# Side-chain changes at the interface of a nanobody with an MGMT family protein

## The starting interface

The starting design was a nanobody (VHH) that lay across a helical face of its target, an MGMT family protein, and against the target's C-terminal tail. All structures and binding outcomes described here were computed, and none was measured in the laboratory.

Target sequence: MESHCDDFYERVYILVRQIPRGKVTTYGHIARALGLRSGARLVGWALNAARYRPDIPCHRVVNRRGELSGKMHFATPTLMRELLESEGVRVENDRVDLRRYLWIPPTL

Starting binder sequence: QLQLVESGGGLVQAGGSMRLSCAASRNVALDVVGWHRQAPGKQRELVAKIFGSRPDYADSVKGRFTISRDNTKNTVYLQMNSLKVEDTAVYYCAALDLSTAEKYWGQGTQVTVSS

Here is the predicted structure of the unmutated complex.
């Protein structure tokens, strides 16, 4: 049933576009906002599929510890960090401080 | 703008069933849609929501209520079975537009469960 996978990926992309410049969210928060209790891995797959699309700010999605776990899917190993830093997000040891930068997606 | 209009509420005896409908003024296939309720003197609470084909329910209604939708009619349904007096509330259709982060609410429909 192809429509469920297509619908899910597009819903991830719509939500990721909502992440404000200068903020981040996590794979888990995206998954829960989309109604998935254990969907963080699926969100990661959706973002990997969009890694070369400049309209999808994949660099604003980090893991639950604030780590840039997706960095190797970008064109260079440092690009994810560079994009975040250009937006005013402080990155230290490939980690961002979620206490400062976390944006939680809206839920119904 | 998104308008939501509920229908189907009314009076029903405990143990009975009722189906609520919510008509949307545009396609909501990519929205999170669902139902909240508010009993007198209580805070509004989420009852059920659906995004794509995946429903999610409040614990108090699991196994008794079923959310569904017909995207060809831009309509969301709440089938309520095994109704209890505690289910008495105004039921509000709700939608979250993921592209704008805006929430939309219907005007509500009264459900009254008599013992």
């Amino acid at each position: 049933m192809e429509s469920h996978c297509d619908d899910f990926y597009e819903r991830v992309y719509i939500l990721v576009r909502q992440i404000p410049r200068g903020k981040v969210t996590t794979y888990g928060h995206i998954a829960r906002a989309l109604g998935l209790r254990s969907g963080a891995r699926l969100v990661g797959w959706a973002l990997n599929a969009a890694r070369y699309r400049p309209d999808i700010p994949c660099h604003r999605v980090v893991n639950r510890r604030g780590e840039l776990s997706g960095k190797m899917h970008f064109a260079t190993p440092t690009l994810m960090r560079e994009l975040l830093e250009s937006e005013g997000v402080r990155v230290e040891n490939d980690r961002v401080d979620l206490r400062r930068y976390l944006w939680i997606p809206p839920t119904l | 703008q998104l308008q939501l209009v509920e229908s189907g509420g009314g009076l029903v005896q405990a143990g009975g069933s009722m189906r609520l409908s919510c008509a949307a003024s545009r396609n909501v296939a990519l929205d999170v849609v669902g139902w909240h309720r508010q009993a007198p003197g209580k805070q509004r609470e989420l009852v059920a929501k659906i995004f794509g084909s995946r429903p999610d329910y409040a614990d108090s209604v699991k196994g008794r209520f079923t959310i569904s939708r017909d995207n060809t009619k831009n309509t969301v349904y709440l089938q309520m079975n095994s109704l209890k007096v505690e289910d008495t509330a105004v039921y509000y259709c709700a939608a979250l537009d993921l592209s704008t982060a805006e929430k939309y609410w219907g005007q509500g429909t009264q459900v009254t469960v008599s013992s």

Residues are numbered sequentially along each chain, without an antibody numbering scheme. On the helical face, binder A29 and S99 made backbone hydrogen bonds to target R11 and Q18, respectively. Binder L30 rested on target I14, binder F51 on target R11 and L34, and binder R54 on target L36. At the tail, binder V32, H36, K49, A94 and L96 surrounded target L108. Binder L96 and A101 met target P106, and binder K103 hydrogen-bonded to the backbone of target T107.

## The helical face around target R11

The first variant combined F51Y in CDR2 with A95H in CDR3. Binder F51 had lain against target R11 and L34, whereas A95 only grazed target L108. No appreciable effect on affinity was predicted, and the starting design remained the incumbent. Y51 contacted target A33, L34 and G35, H95 stayed marginal, and binder L98 gained contact with target R11. A second aromatic ring appeared tolerable at position 51, although opposing effects of the two changes could not be excluded.

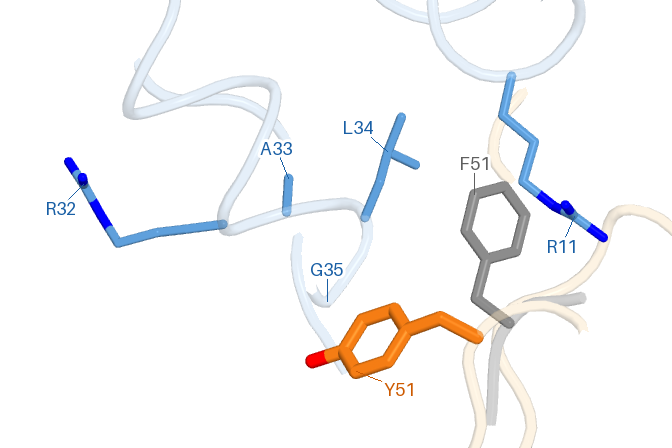
F51Y is shown with the old side chain in gray, the new one in orange, and target R11, R32, A33, L34 and G35 in blue. These views use one predicted model apiece and draw its polar contacts as dashes; the discussion ignores those that don't recur across predictions.

The next variant paired A29Y in CDR1 with D97E in CDR3. Binder A29 had bonded through its backbone to target R11, and D97 had no persistent target contact. Once both changes were introduced, the modelled interaction strengthened, and this variant became the incumbent. Y29 lay on target I14, while E97 still had no stable partner. At target Q18, a contact from binder L98 replaced the hydrogen bond from binder S99. The larger surface of tyrosine offered a plausible explanation, but the comparison did not separate the two changes.

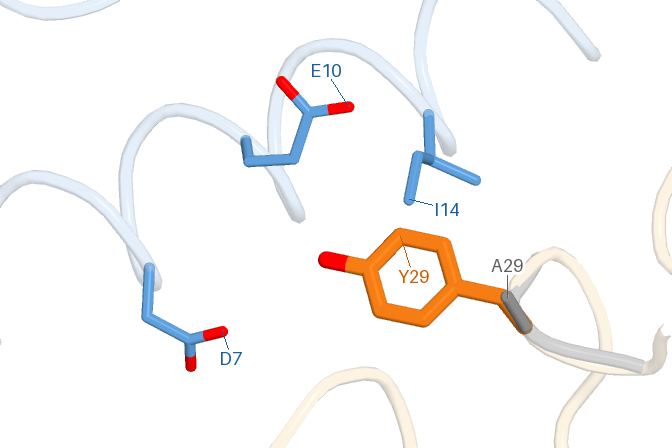
A29Y is shown near target D7, E10 and I14, with the old binder superimposed on the new pose.

R54I altered a CDR2 arginine that, in the incumbent, rested against target R11, placing two positive charges close together. With R54I, predicted binding came out stronger than for the incumbent, and the change was carried forward. I54 nestled against target F8 and R11. Binder Y29 exchanged its contact with target I14 for a backbone hydrogen bond to R11, binder D56 and A94 picked up target G35 and L108, respectively, and binder L98 left target P106. Isoleucine probably relieved the repulsion while offering a nonpolar surface to the phenylalanine ring and the arginine's aliphatic stem.

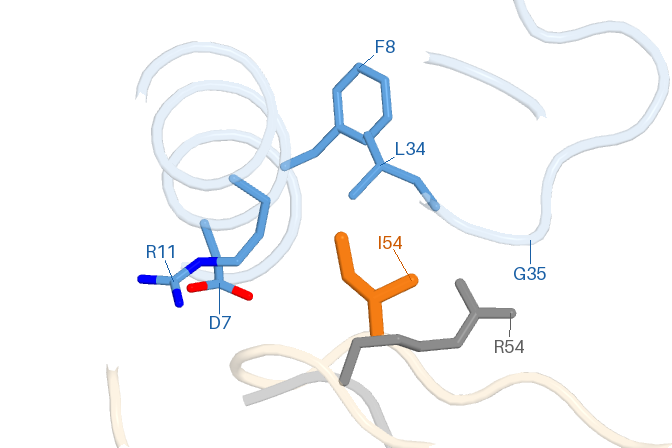
R54I is shown with target D7, F8, R11, L34 and G35.

F51L replaced a binder ring that now touched target R11, I14, L15 and L34. In terms of computed binding, the F51L variant was severely impaired. Of those partners, L51 kept only I14. The backbone hydrogen bonds from binder Y29 to target R11 and from binder S53 to target D7 disappeared, as did the contact of binder I54 with target F8. Leucine, although hydrophobic, seemed unable to span the patch covered by a flat ring, which may have unsettled its neighbours.

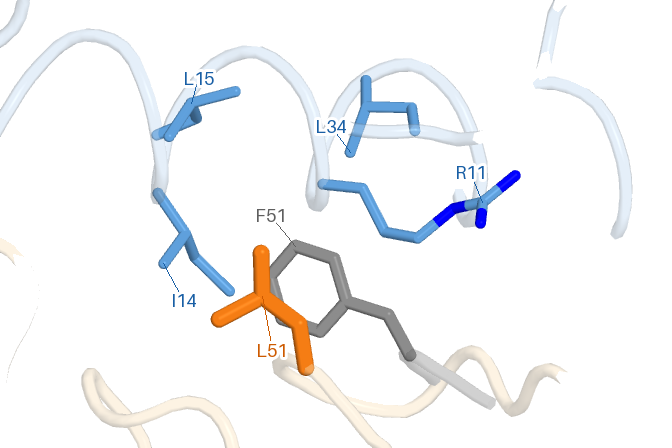
F51L is shown with target R11, I14, L15 and L34.

I54M exchanged the binder isoleucine lying on target F8 and R11 for a longer, unbranched side chain. In the model, this rendered the binder far less sticky toward the target, so I54 was retained. M54 lay on target L36 instead, binder F51 and L98 both lost target L15, and binder D56 lost target G35. Removing the positive charge was apparently only part of what this site required. Arginine and methionine are both long and flexible, and the compact, branched isoleucine probably fitted better than either.

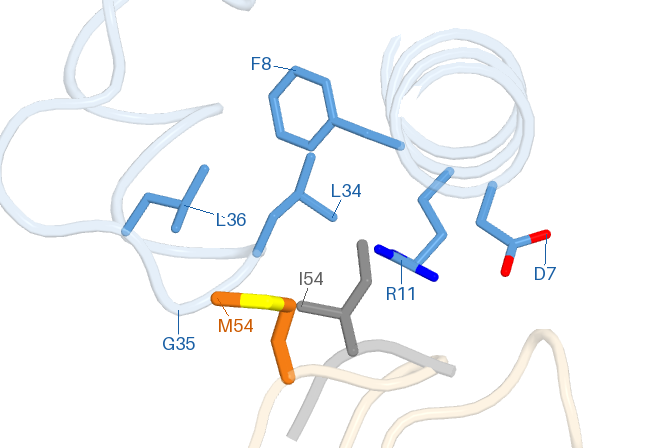
I54M is shown with target D7, F8, R11, L34, G35 and L36.

## The target's tail and the adjoining helical surface

A95L enlarged a CDR3 residue at the fringe of target L108. With A95L, the binder was predicted to hold the target less firmly, and the change was dropped. L95 made no more than glancing contact, although binder K49 gained contact with target L108. These contacts did not explain the decline.

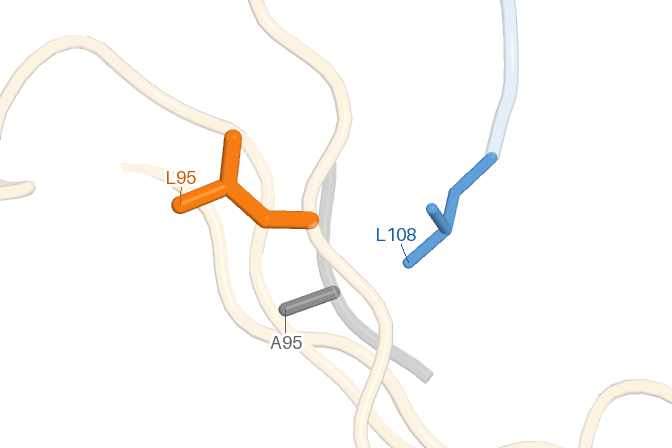
A95L is shown with target L108.

L96Y changed the neighbouring binder residue, which lay along target P106, T107 and L108. The expected effect on affinity was strongly detrimental. The variant could not be placed reliably on the target, so no new contacts could be assigned. One possible reason was that the longer, rigid tyrosine and its polar hydroxyl did not fit the space that leucine occupied beside the tail.

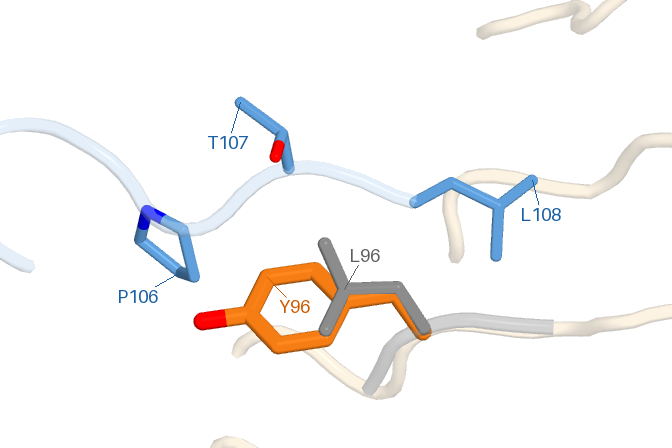
L96Y is shown with target P106, T107 and L108, with the variant superimposed on the earlier design's pose.

F51V and L98T were then made together. Binder F51 had covered target R11, I14, L15 and L34, and binder L98 had also leaned on target L15. Once the pair was introduced, the computed interaction weakened sharply, and no dependable binding geometry emerged. Both changes removed nonpolar surface from around target L15, which may have left that patch poorly covered. Their separate contributions were unresolved.

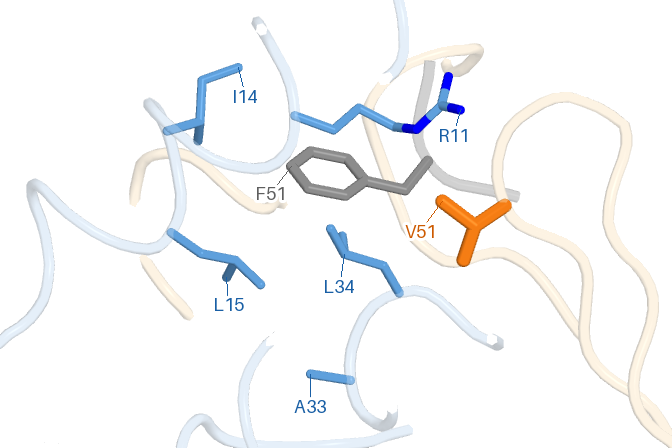
F51V is shown with target R11, I14, L15, A33 and L34.

V33L lengthened a CDR1 side chain that scarcely reached target L108. With V33L, modelled binding came out stronger than for the incumbent, which this variant replaced. L33 itself remained peripheral, while binder K49 gained contact with target L108. That contact had also appeared with the unfavorable A95L, so it was not a sufficient explanation. An adjustment of packing within the nanobody was possible but was not demonstrated.

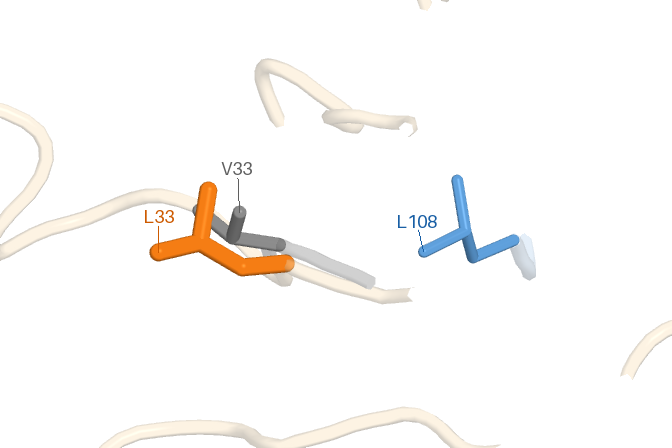
V33L is shown with target L108.

S99M replaced a CDR3 serine that only brushed target Q18. As for predicted binding, the S99M variant was impaired, and serine was kept. M99 engaged target Q18 no more closely, and the contacts gave no clear reason for the outcome.

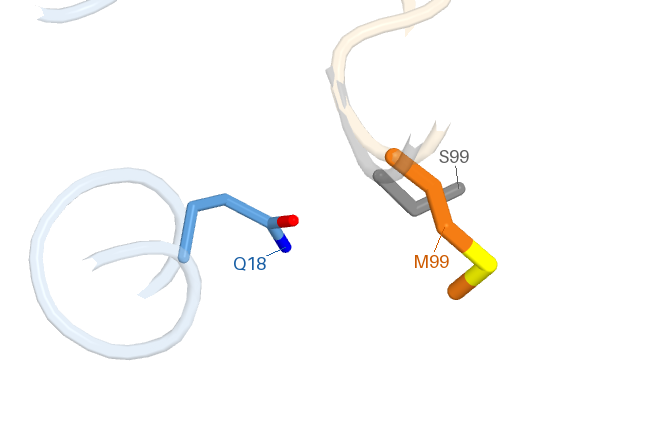
S99M is shown with target Q18.

Another variant combined F51L with L96N. Binder F51 had sat on target R11, I14, L15 and L34, and binder L96 on target P106, T107 and L108. In the prediction, the pair left the binder much less sticky toward the target, and its placement was uncertain. F51L alone had already been costly, so the share due to L96N was unknown, although a polar amide seemed a poor match for the largely nonpolar tail.

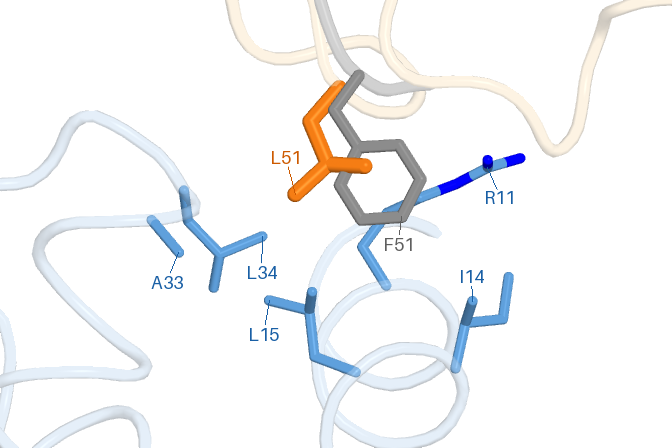
F51L is shown with target R11, I14, L15, A33 and L34, with the variant superimposed on the earlier design's pose.

## The backbone of target T107

K103E reversed the charge of the CDR3 lysine that hydrogen-bonded to the backbone of target T107. With K103E, the modelled binder held the target less firmly. E103 hardly met target T107, and a new hydrogen bond from binder K49 to that residue apparently did not compensate. Lysine can donate a hydrogen bond to a backbone carbonyl whereas charged glutamate cannot, which probably contributed to the loss.

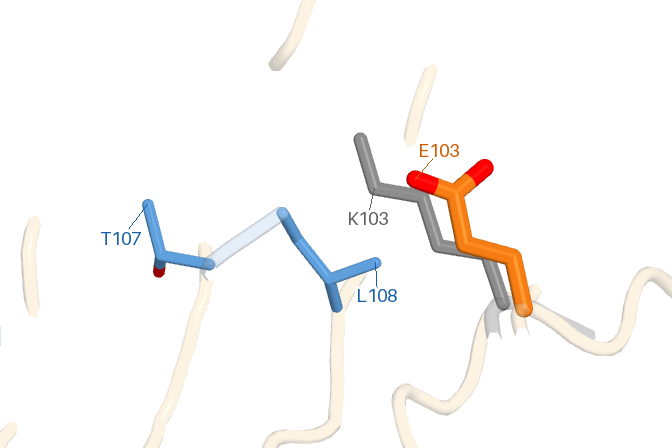
K103E is shown with target T107 and L108.

K103Q placed a neutral amide at the same binder position, again replacing the lysine bonded to target T107. The predicted effect on affinity was detrimental, and K103 stayed. Q103 rested on target L108 without making the backbone bond, and binder K49 again bonded to target T107. Because a neutral replacement also fell short, glutamate's negative charge was unlikely to be the whole explanation. The site appeared to favor lysine's reach and positively charged donor group.

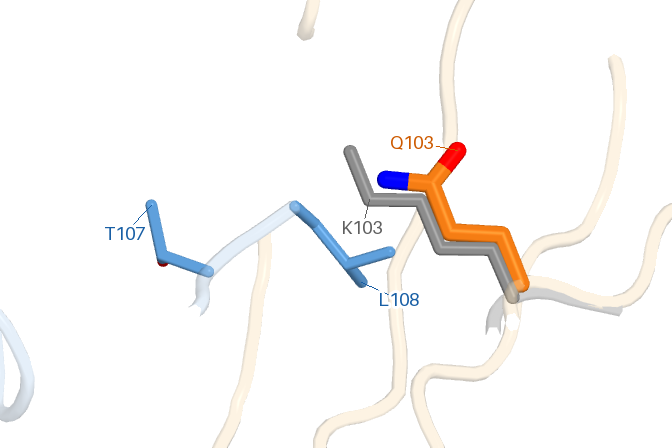
K103Q is shown with target T107 and L108.

K103T was combined with the reversion Y29A. Binder K103 had supplied the bond to target T107, while binder Y29 had lain against target R11 and hydrogen-bonded to it through both backbone and side chain. Once these changes were introduced, the predicted interaction weakened greatly. A29 kept only the backbone bond, and T103 just skimmed target L108. Binder F51 lost target I14 and L15, and binder S53 lost its backbone bond to target D7. Binder L46 gained target L108, and binder K49 bonded to target T107 and the backbone of target R32. The pattern suggested that the binder had shifted after losing support at two sites, but neither change could be held solely responsible.

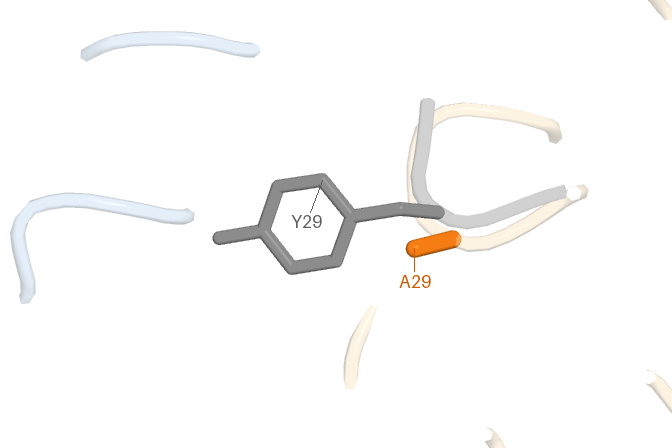
Y29A is shown with the old binder superimposed on the new pose and no target residue near enough to be drawn.

## CDR2 against the target helices

F51L was examined alone in the incumbent carrying V33L, where the binder's ring still contacted target R11, I14, L15 and L34. In computed binding, this variant was heavily impaired. L51 retained only target L34, binder Y29 lost its backbone bond to target R11, and binder S53 lost its hydrogen bonds to target D7. Leucine thus kept a different part of the patch in each background, consistent with its being too small to bridge the whole.

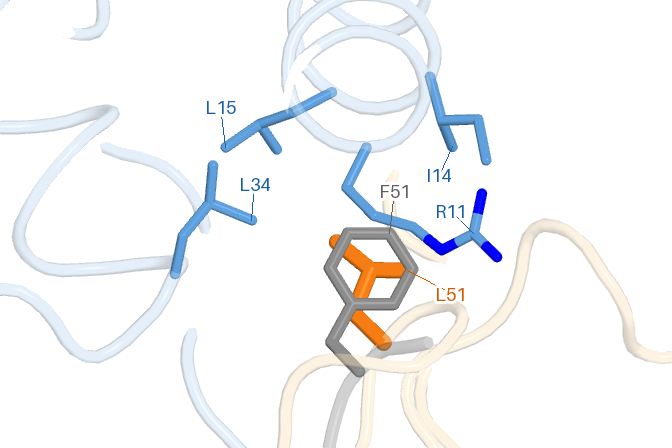
F51L is shown beside target R11, I14, L15 and L34.

S53R replaced a binder serine whose backbone and hydroxyl both hydrogen-bonded to target D7. In the model, the change made the binder less sticky toward the target, and it was not adopted. R53 lay against target D7 and formed a salt bridge with it, but the serine's hydrogen bonds were gone. A charge pair on a long, flexible side chain was probably worth less here than the close geometry that serine allowed.

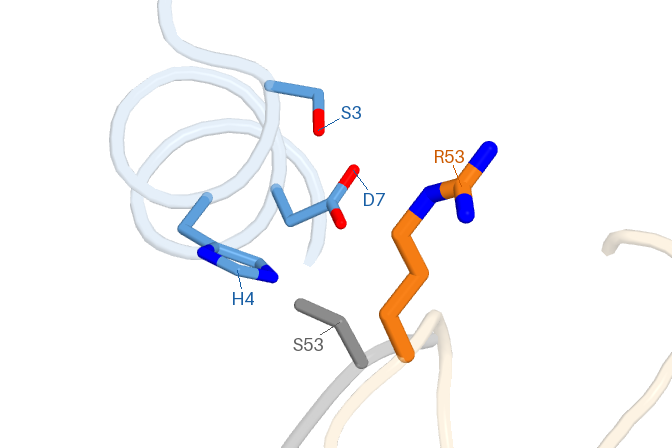
S53R is shown with target S3, H4 and D7.

## The interface as a whole

The best design overall carried A29Y, V33L, R54I and D97E. Its predicted binding was far better than that of the starting design, and its interface was modelled with confidence, although binder K62 lay near the like charge of target R37.

Final binder sequence: QLQLVESGGGLVQAGGSMRLSCAASRNVYLDVLGWHRQAPGKQRELVAKIFGSIPDYADSVKGRFTISRDNTKNTVYLQMNSLKVEDTAVYYCAALELSTAEKYWGQGTQVTVSS

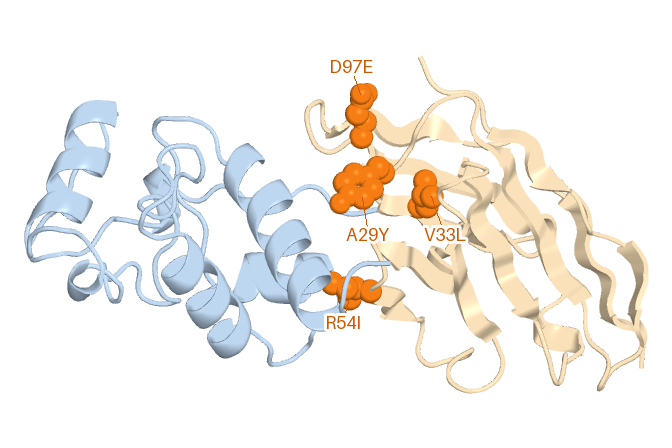
The final complex is shown with the target in pale blue, the binder in pale orange, and side chains that differ from the start as orange spheres.

On the helical face, the predictions favored an aromatic ring at binder position 51, with phenylalanine spanning target R11, I14, L15 and L34. They also favored a compact, branched hydrophobe at binder position 54 against target F8 and R11, and serine at binder position 53 to hydrogen-bond with target D7. Tyrosine at binder position 29 appeared to suit target R11, although it was never varied alone. At the tail, they favored leucine at binder position 96 along target P106 to L108, and lysine at binder position 103 for the backbone of target T107. Leucine was preferred to valine at binder position 33 despite little direct contact.

The predictions disfavored binders with a smaller aliphatic residue at 51, a long or positively charged side chain at 54, arginine at 53, tyrosine at 96, or a replacement for lysine at 103. Adding hydrophobic bulk at the marginal binder positions 95 and 99 also lowered predicted binding.